# Fitting a minibinder to a GIY-YIG domain-containing protein

A surface that mixes charged and nonpolar side chains poses a chemical problem: a binder must cover the greasy patches without stripping water from charges that it cannot pair. The site on this GIY-YIG domain-containing protein is such a surface, with a glutamate-bearing strand beside helices and loops that carry arginines and leucines.

Target sequence: MQKKGFTYILFNKKNGTLYVGVTSDLKKRVLEHKSKIIPGFTKKYNVDKLGYFEELTSIRFAIEREKKLKRLHRCDKIRLIESVNSEWKDLFELMA

Starting minibinder of 89 residues: MEREVELTEEQKELLETGLKKALEAFKKGEPSVKIKDYMFFILKDEDGFIFQFARREGIRILVIAIIEVEDVNDLPQAFENFLKDLAEQ

The two are predicted to dock like this:
Amino acid sequence: MQKKGFTYILFNKKNGTLYVGVTSDLKKRVLEHKSKIIPGFTKKYNVDKLGYFEELTSIRFAIEREKKLKRLHRCDKIRLIESVNSEWKDLFELMA
Amino acid sequence: MEREVELTEEQKELLETGLKKALEAFKKGEPSVKIKDYMFFILKDEDGFIFQFARREGIRILVIAIIEVEDVNDLPQAFENFLKDLAEQ
Repeated sequence: MQKKGFTYILFNKKNGTLYVGVTSDLKKRVLEHKSKIIPGFTKKYNVDKLGYFEELTSIRFAIEREKKLKRLHRCDKIRLIESVNSEWKDLFELMA
Repeated sequence: MEREVELTEEQKELLETGLKKALEAFKKGEPSVKIKDYMFFILKDEDGFIFQFARREGIRILVIAIIEVEDVNDLPQAFENFLKDLAEQ
């Protein structure tokens, strides 16, 4: 049984607020952030655009990866986003 | 290891090239290197440096390998050890 995991970085605007998260269902999770049903930081700061995401073979690995991504300095989180999303598009709008 | 993936011979060759180019880019302050469908990152965290090897499919990033070191200058040896472990099974 394959149990994929995803790590992701949300943003509200270029040079704005970043949030790192992990999920087993990326599309559903991002929709939840956009609908504001998740209380806390992302709702408070309107952080609901998908700037970056990764797929890992298991949710366990994704959870460990999330911990490491959270520890990155802000400049490296931005470098990671810009390496794959230099225009700071909401990648959710590009998901099929 | 963060992720276990069987590597093709092409992927092994790209890893060697990718690390060399990523180190050169890192020294110039550049975030990553792309070779064909692959991306190679050197990122700094609180404890040291991370070399990340991933395959890109459009906006999707599939993480293949992650190598961590305290000193970026240790990446060549850490990478060689990674490849040796992979060859041994």

All structures and binding changes described here come from computation, not measurement. In the starting model, the binder's fourth strand pairs with the target's backbone at Glu55, while its second strand lies across the target's Leu72 and Leu80. Each mutant is built from and compared with the best design so far, called the reference.

## Lys3 and Asn47

This mutant has lysine in place of Arg3, which grazes the target's Phe61, and asparagine in place of Asp47, which forms a salt bridge with the target's Arg71. The pair is predicted to be tolerated, and the reference stays. Binder residues 46 and 47 lose their bridges to Arg71, but Asp45 and Glu68 form new ones, suggesting that nearby acids can substitute for one another.

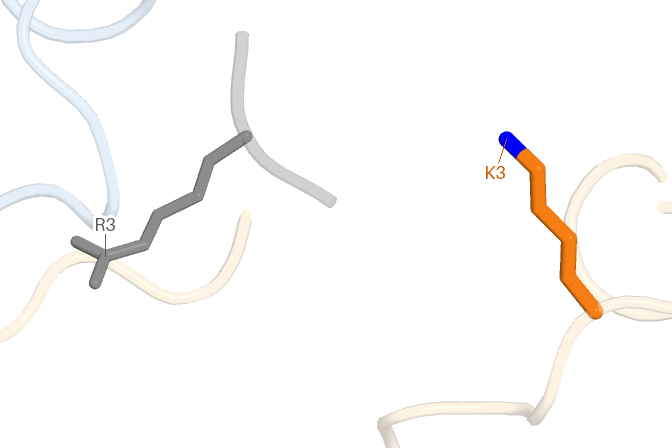
Lysine (orange) in place of Arg3 (gray, overlaid on the new pose), with no target residue, elsewhere blue, close enough to draw. Each close-up shows one of several predicted models, with close polar atoms joined by dashes; the text follows the consensus of the predictions, so the two can differ.

## Asp30, His44, Tyr62 and Tyr68

Aspartate stands in place of Glu30, histidine in place of Lys44, and tyrosine in place of both Leu62 and Glu68. Glu30 has no lasting contact, Lys44 skims the target's Leu72, His73 and Asp76, Leu62 rests on target Glu55, and Glu68 pairs with target Lys68. Predicted affinity is about unchanged, so none is kept. His44 settles against the target's His73 while Tyr68 gives up the salt bridge, changes that may offset each other.

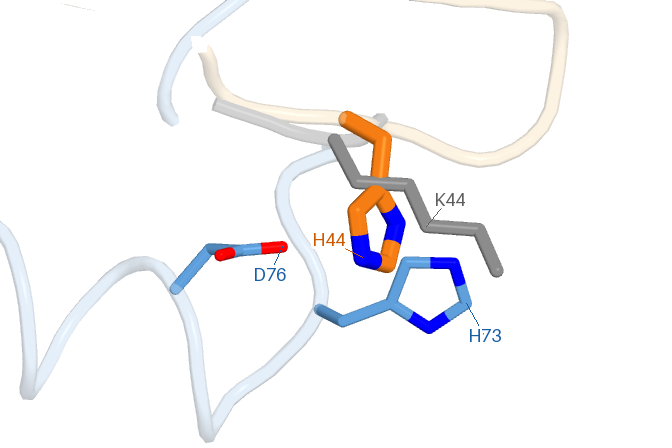
Histidine in place of Lys44, with the target's His73 and Asp76.

## Asn3 and Ile43

Asparagine in place of Arg3, at the edge of the target's Phe61, accompanies isoleucine in place of Leu43, which lies against the target's Leu72 and Leu80. The mutant ranks worse and is dropped. No reliable bound arrangement emerges. Isoleucine branches nearer the backbone and may fit poorly between the leucines, although its effect is not isolated.

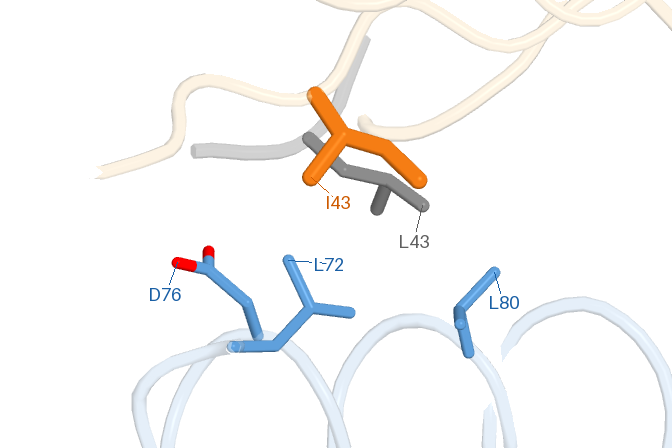
Isoleucine in place of Leu43, with the target's Leu72, Asp76 and Leu80.

## Ser2 and Leu60

Here serine is in place of Glu2, which brushes the target's Phe61, Glu64 and Lys68, and leucine is in place of Arg60, which covers target Phe53 and pairs with target Glu55. The swaps are predicted to be harmless but are not retained. Leu60 still covers Phe53, so the salt bridge appears dispensable.

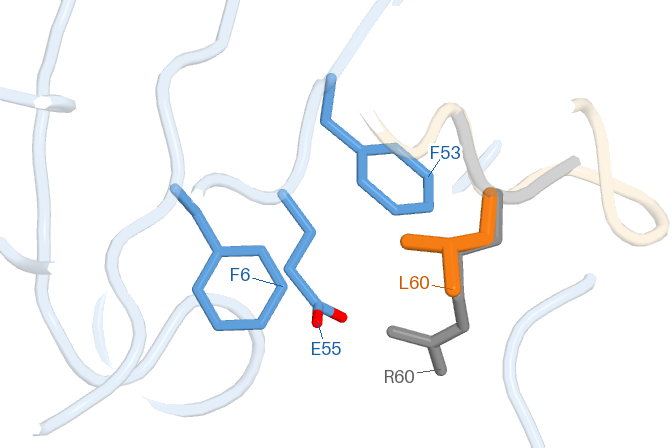
Leucine in place of Arg60, with the target's Phe6, Phe53 and Glu55.

## Tyr30 and Trp42

Tyrosine in place of Glu30 and tryptophan in place of Ile42 alter two residues without stable target contacts. The ranking holds, as does the reference. Trp42 only grazes the target's Arg79, and packing on the target's Leu72 and Arg65 loosens elsewhere. The rings apparently find little to cover.

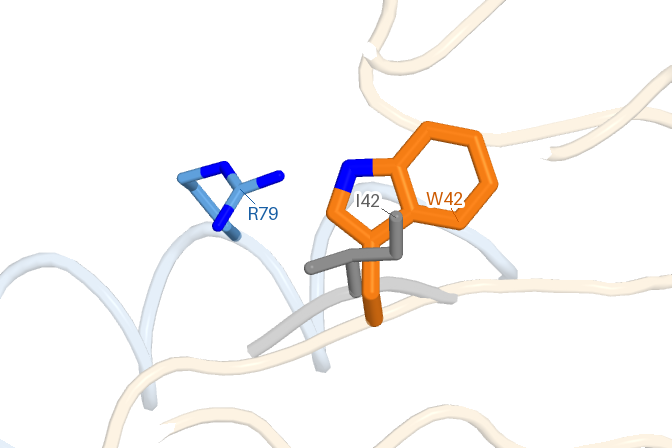
Tryptophan in place of Ile42, with the target's Arg79.

## Arg30

Arginine in place of Glu30 reverses a loop charge that has no target partner. Affinity is expected to stay much the same, and the swap is set aside. Arginine finds no partner either, which probably explains why acidic, aromatic and basic residues all serve here.

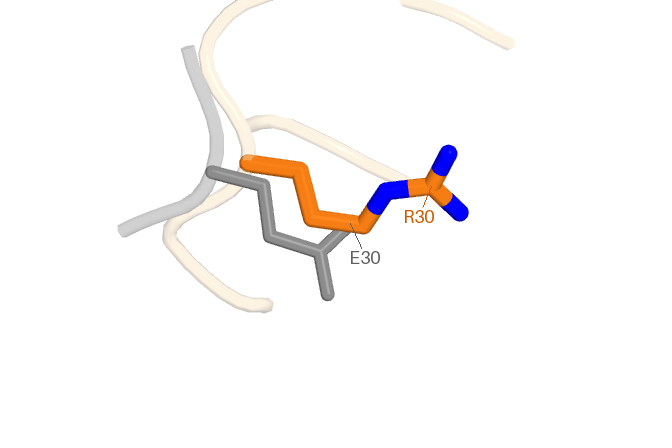
Arginine in place of Glu30, with no target residue near enough to show.

## Tyr32 and Pro63

This mutant carries tyrosine in place of Ser32, which skims the target's Ser83, and proline in place of Val63, which contacts the target's Glu54 and Leu56 and shares a backbone hydrogen bond with its Glu55. It ranks better and becomes the reference.

Tyr32 now rests on Ser83. Proline keeps valine's packing but, lacking an amide hydrogen, loses the backbone bond, and some contacts with the target's Glu55 and Val84 also go. Meanwhile the backbone of binder Lys44 gains hydrogen bonds to the target's His73 and Asp76. Closer seating of the second strand may outweigh the losses, but neither swap can be credited alone.

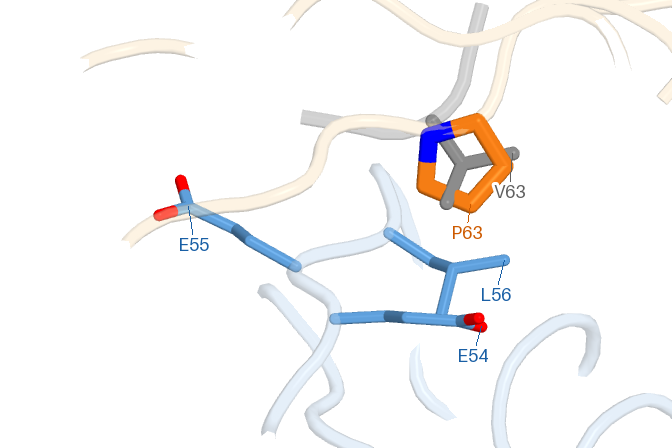
Proline in place of Val63, with the target's Glu54, Glu55 and Leu56.

## Tyr43

Tyrosine in place of Leu43 changes a residue now nestled among the target's Leu72, Asp76 and Leu80. The swap is predicted to be severely damaging, so leucine stays. The complex cannot be modelled with confidence. Together with the isoleucine mutant, this suggests a patch that suits leucine's shape and has little room for a hydroxyl-bearing ring.

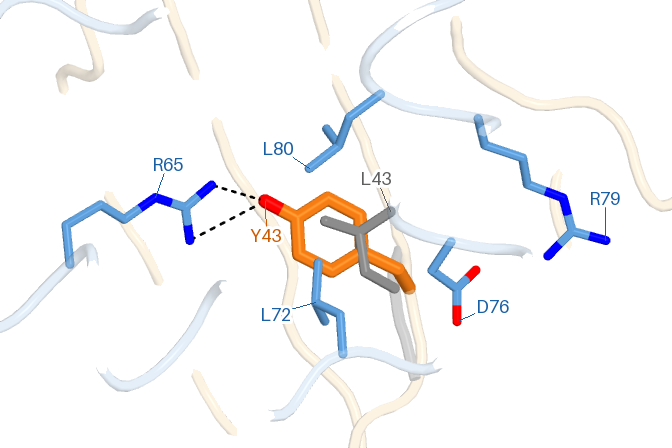
Tyrosine in place of Leu43, with the target's Arg65, Leu72, Asp76, Arg79 and Leu80.

## Ser45

Serine goes in place of Asp45, which lies against the target's Arg71 and Leu72. This single swap is expected to enhance affinity greatly and is carried forward. Ser45 keeps the Leu72 contact and adds a backbone hydrogen bond with target His73, while binder Asp47 packs closer to Arg71. A small neutral residue probably lets the strand approach more easily and eases repulsion with the binder's own Glu46 and Asp47.

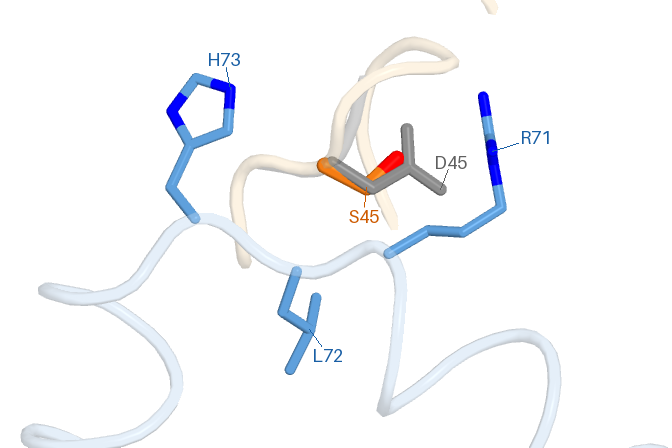
Serine in place of Asp45, with the target's Arg71, Leu72 and His73.

## Arg47

Arginine in place of Asp47 reverses a charge paired with the target's Arg71. The change is predicted to be tolerated, leaving the reference as it is. Arg47 lies against Arg71 despite their like charges, and binder Glu46 also loses its bridge. These pairings may be worth little in water, or new packing by binder Glu2 and Ser45 may compensate.

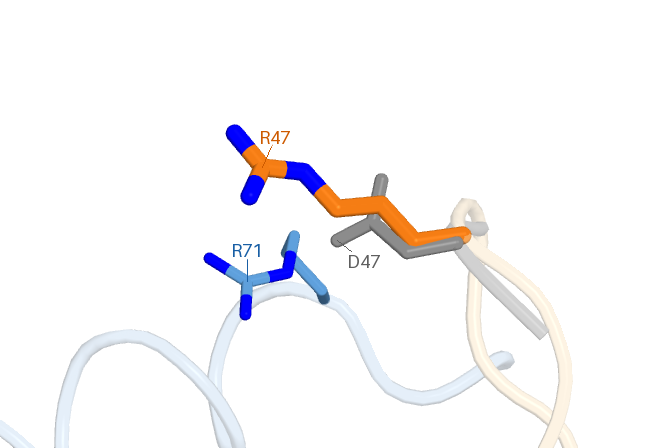
Arginine in place of Asp47, with the target's Arg71.

## Leu4, Leu39 and Arg44

Leucine appears in place of both Glu4 and Met39, and arginine in place of Lys44. Glu4 has no stable contact, Met39 touches target Ser83, and Lys44 bonds through its backbone to the target's His73 and Asp76. The combination is predicted to be advantageous and becomes the reference.

Arg44 keeps those bonds and adds a salt bridge to Asp76, although it nears the target's Arg79. Leu4 reaches target Phe61, while Leu39 draws back from Ser83. The new charge pair and the new nonpolar contact are both plausible contributors.

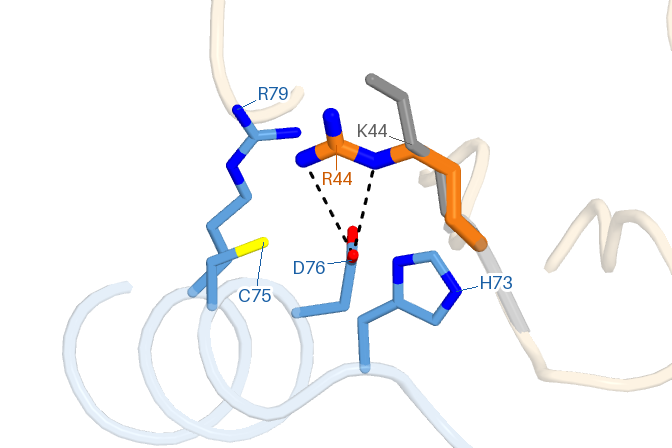
Arginine in place of Lys44, with the target's His73, Cys75, Asp76 and Arg79.

## Leu66

Leucine in place of Ile66 moves a branch in a side chain that leans on the target's Arg65. Little change in affinity is expected, and the reference stands. Leucine makes the same contact, so either shape seems adequate.

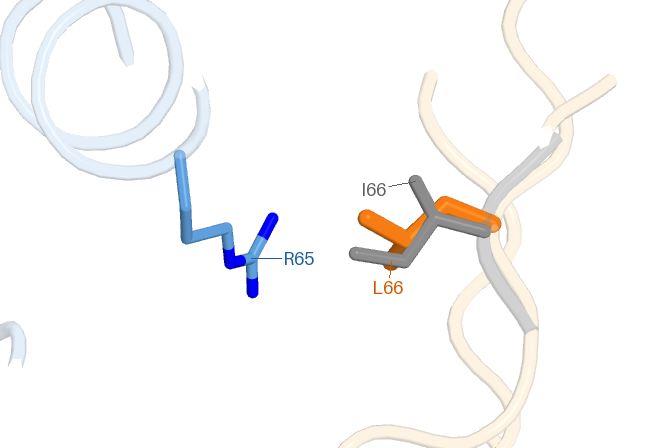
Leucine in place of Ile66, with the target's Arg65.

## Tyr26 and Val42

The swaps are tyrosine in place of Phe26, which has no lasting target contact, and valine in place of Ile42, which brushes target Asp76. The mutant ranks about level and is not adopted. Tyr26 stays clear, and Val42 only skims the target's Asp76 and Arg79, so both side chains appear peripheral.

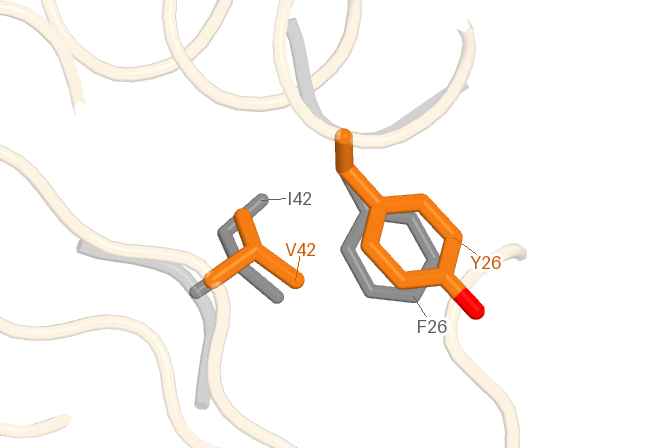
Valine in place of Ile42 and tyrosine in place of Phe26, with no target residue close enough to draw.

## Gln5 and Tyr63

Glutamine in place of Val5, which grazes target Thr57, comes with tyrosine in place of Pro63, which sits on the target's Glu54 and Leu56. The pair is expected to reduce affinity sharply and is discarded. Gln5 loses its light contact, yet Tyr63 keeps the packing, restores the backbone bond to target Glu55 and hydrogen-bonds to target Arg65. These contacts do not explain the decline.

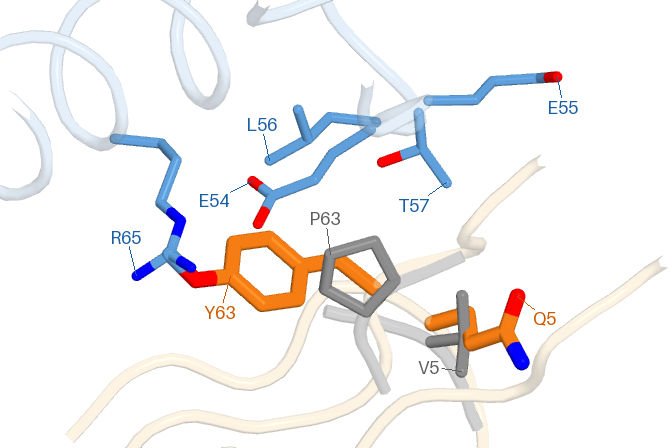
Tyrosine in place of Pro63 and glutamine in place of Val5, with the target's Glu54, Glu55, Leu56, Thr57 and Arg65.

## Trp61

Tryptophan is put in place of Ile61, which fits against the target's Tyr52, Glu54 and Val84 and bonds to its backbone at Glu55. The mutant ranks far worse, so isoleucine remains. Trp61 preserves these contacts and adds a backbone bond to target Phe53. Strain from the bulky ring is possible, but the contacts show no cause.

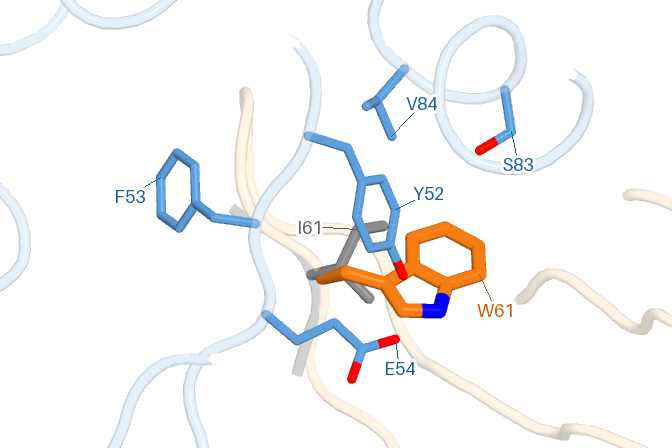
Tryptophan in place of Ile61, with the target's Tyr52, Phe53, Glu54, Ser83 and Val84.

## Phe32 and Trp44

This mutant has phenylalanine in place of Tyr32, which rests on target Ser83, and tryptophan in place of Arg44, which engages the target's His73 and Asp76. It is predicted to be harmful and is dropped. Phe32 retains its contact, whereas Trp44 keeps the backbone bonds but loses the packing and salt bridge with Asp76. That loss is the likelier cause, though it is not tested alone.

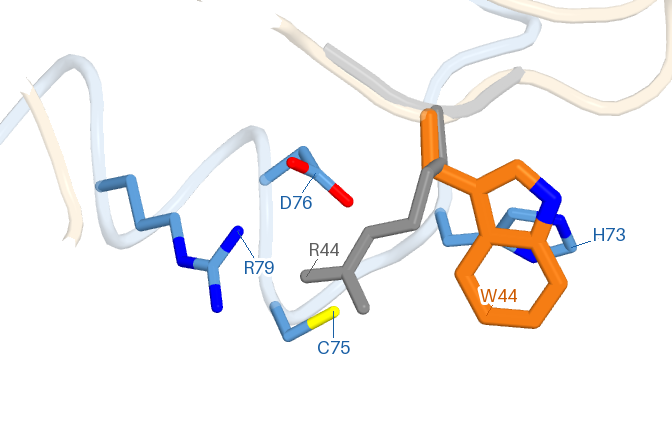
Tryptophan in place of Arg44, with the target's His73, Cys75, Asp76 and Arg79.

## Glu85

Glutamate in place of Asp85 lengthens a helical side chain outside the interface. The predicted effect is neutral, and the reference is unchanged. Glu85 likewise makes no stable target contact, which is probably why it matters little.

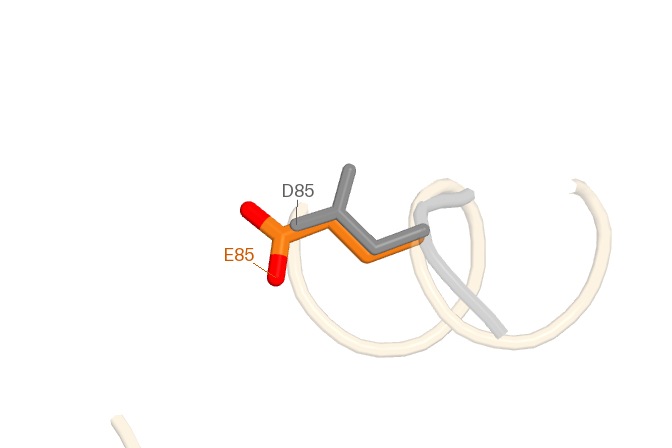
Glutamate in place of Asp85, with no target residue near enough to show.

## Gly19, Val62, Leu66 and Glu85

Glycine in place of Leu19 and valine in place of Leu62 join leucine in place of Ile66 and glutamate in place of Asp85. Leu62 brushes target Glu55, Ile66 leans on target Arg65, and the other two lie outside the interface. The set is predicted to be helpful and becomes the reference.

The swapped positions keep their contact patterns, but binder Arg60 now packs against Glu55, and Ile61 gains a backbone bond to target Phe53. Since Leu66 and Glu85 are each neutral alone, the gain may come from Gly19, Val62 or the combination, perhaps through a shift of the fourth strand.

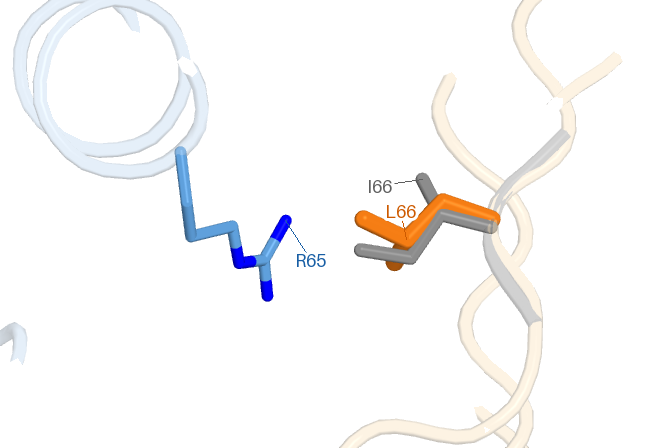
Leucine in place of Ile66, with the target's Arg65.

## The accumulated swaps

This last reference is the best design overall. It ranks far better than the start and has a confidently predicted interface. It carries Leu4, Gly19, Tyr32, Leu39, Arg44, Ser45, Val62, Pro63, Leu66 and Glu85.

Final sequence: MERLVELTEEQKELLETGGKKALEAFKKGEPYVKIKDYLFFILRSEDGFIFQFARREGIRIVPIALIEVEDVNDLPQAFENFLKELAEQ

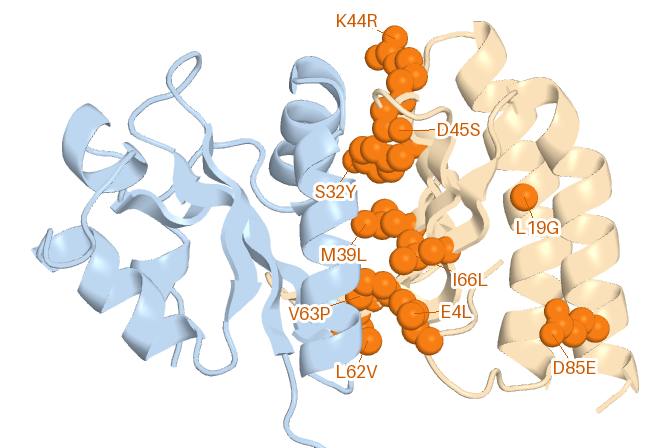
The final complex, with the target pale blue, the binder pale orange and side chains that differ from the start as orange spheres.

## What this target wants from a binder

The predictions favor an interface carried mainly by two binder strands. On the second strand, they favor leucine at 43 against the target's Leu72 and Leu80, and small, neutral serine at 45, the only swap that gives a gain on its own. Arginine at 44, paired with target Asp76, is supported by mutants with several swaps.

On the fourth strand, they favor compact nonpolar residues: isoleucine at 61, bonded to the target's backbone, proline at 63, and leucine or isoleucine at 66. An aromatic residue at 32 beside target Ser83 and leucine at 4 beside target Phe61 may usefully extend the interface.

Salt bridges from binder positions 47, 60 and 68 appear negotiable. The clearest things to avoid are large rings at 43 and 61, and probably at 44 and 63, even where a model shows them making extra contacts.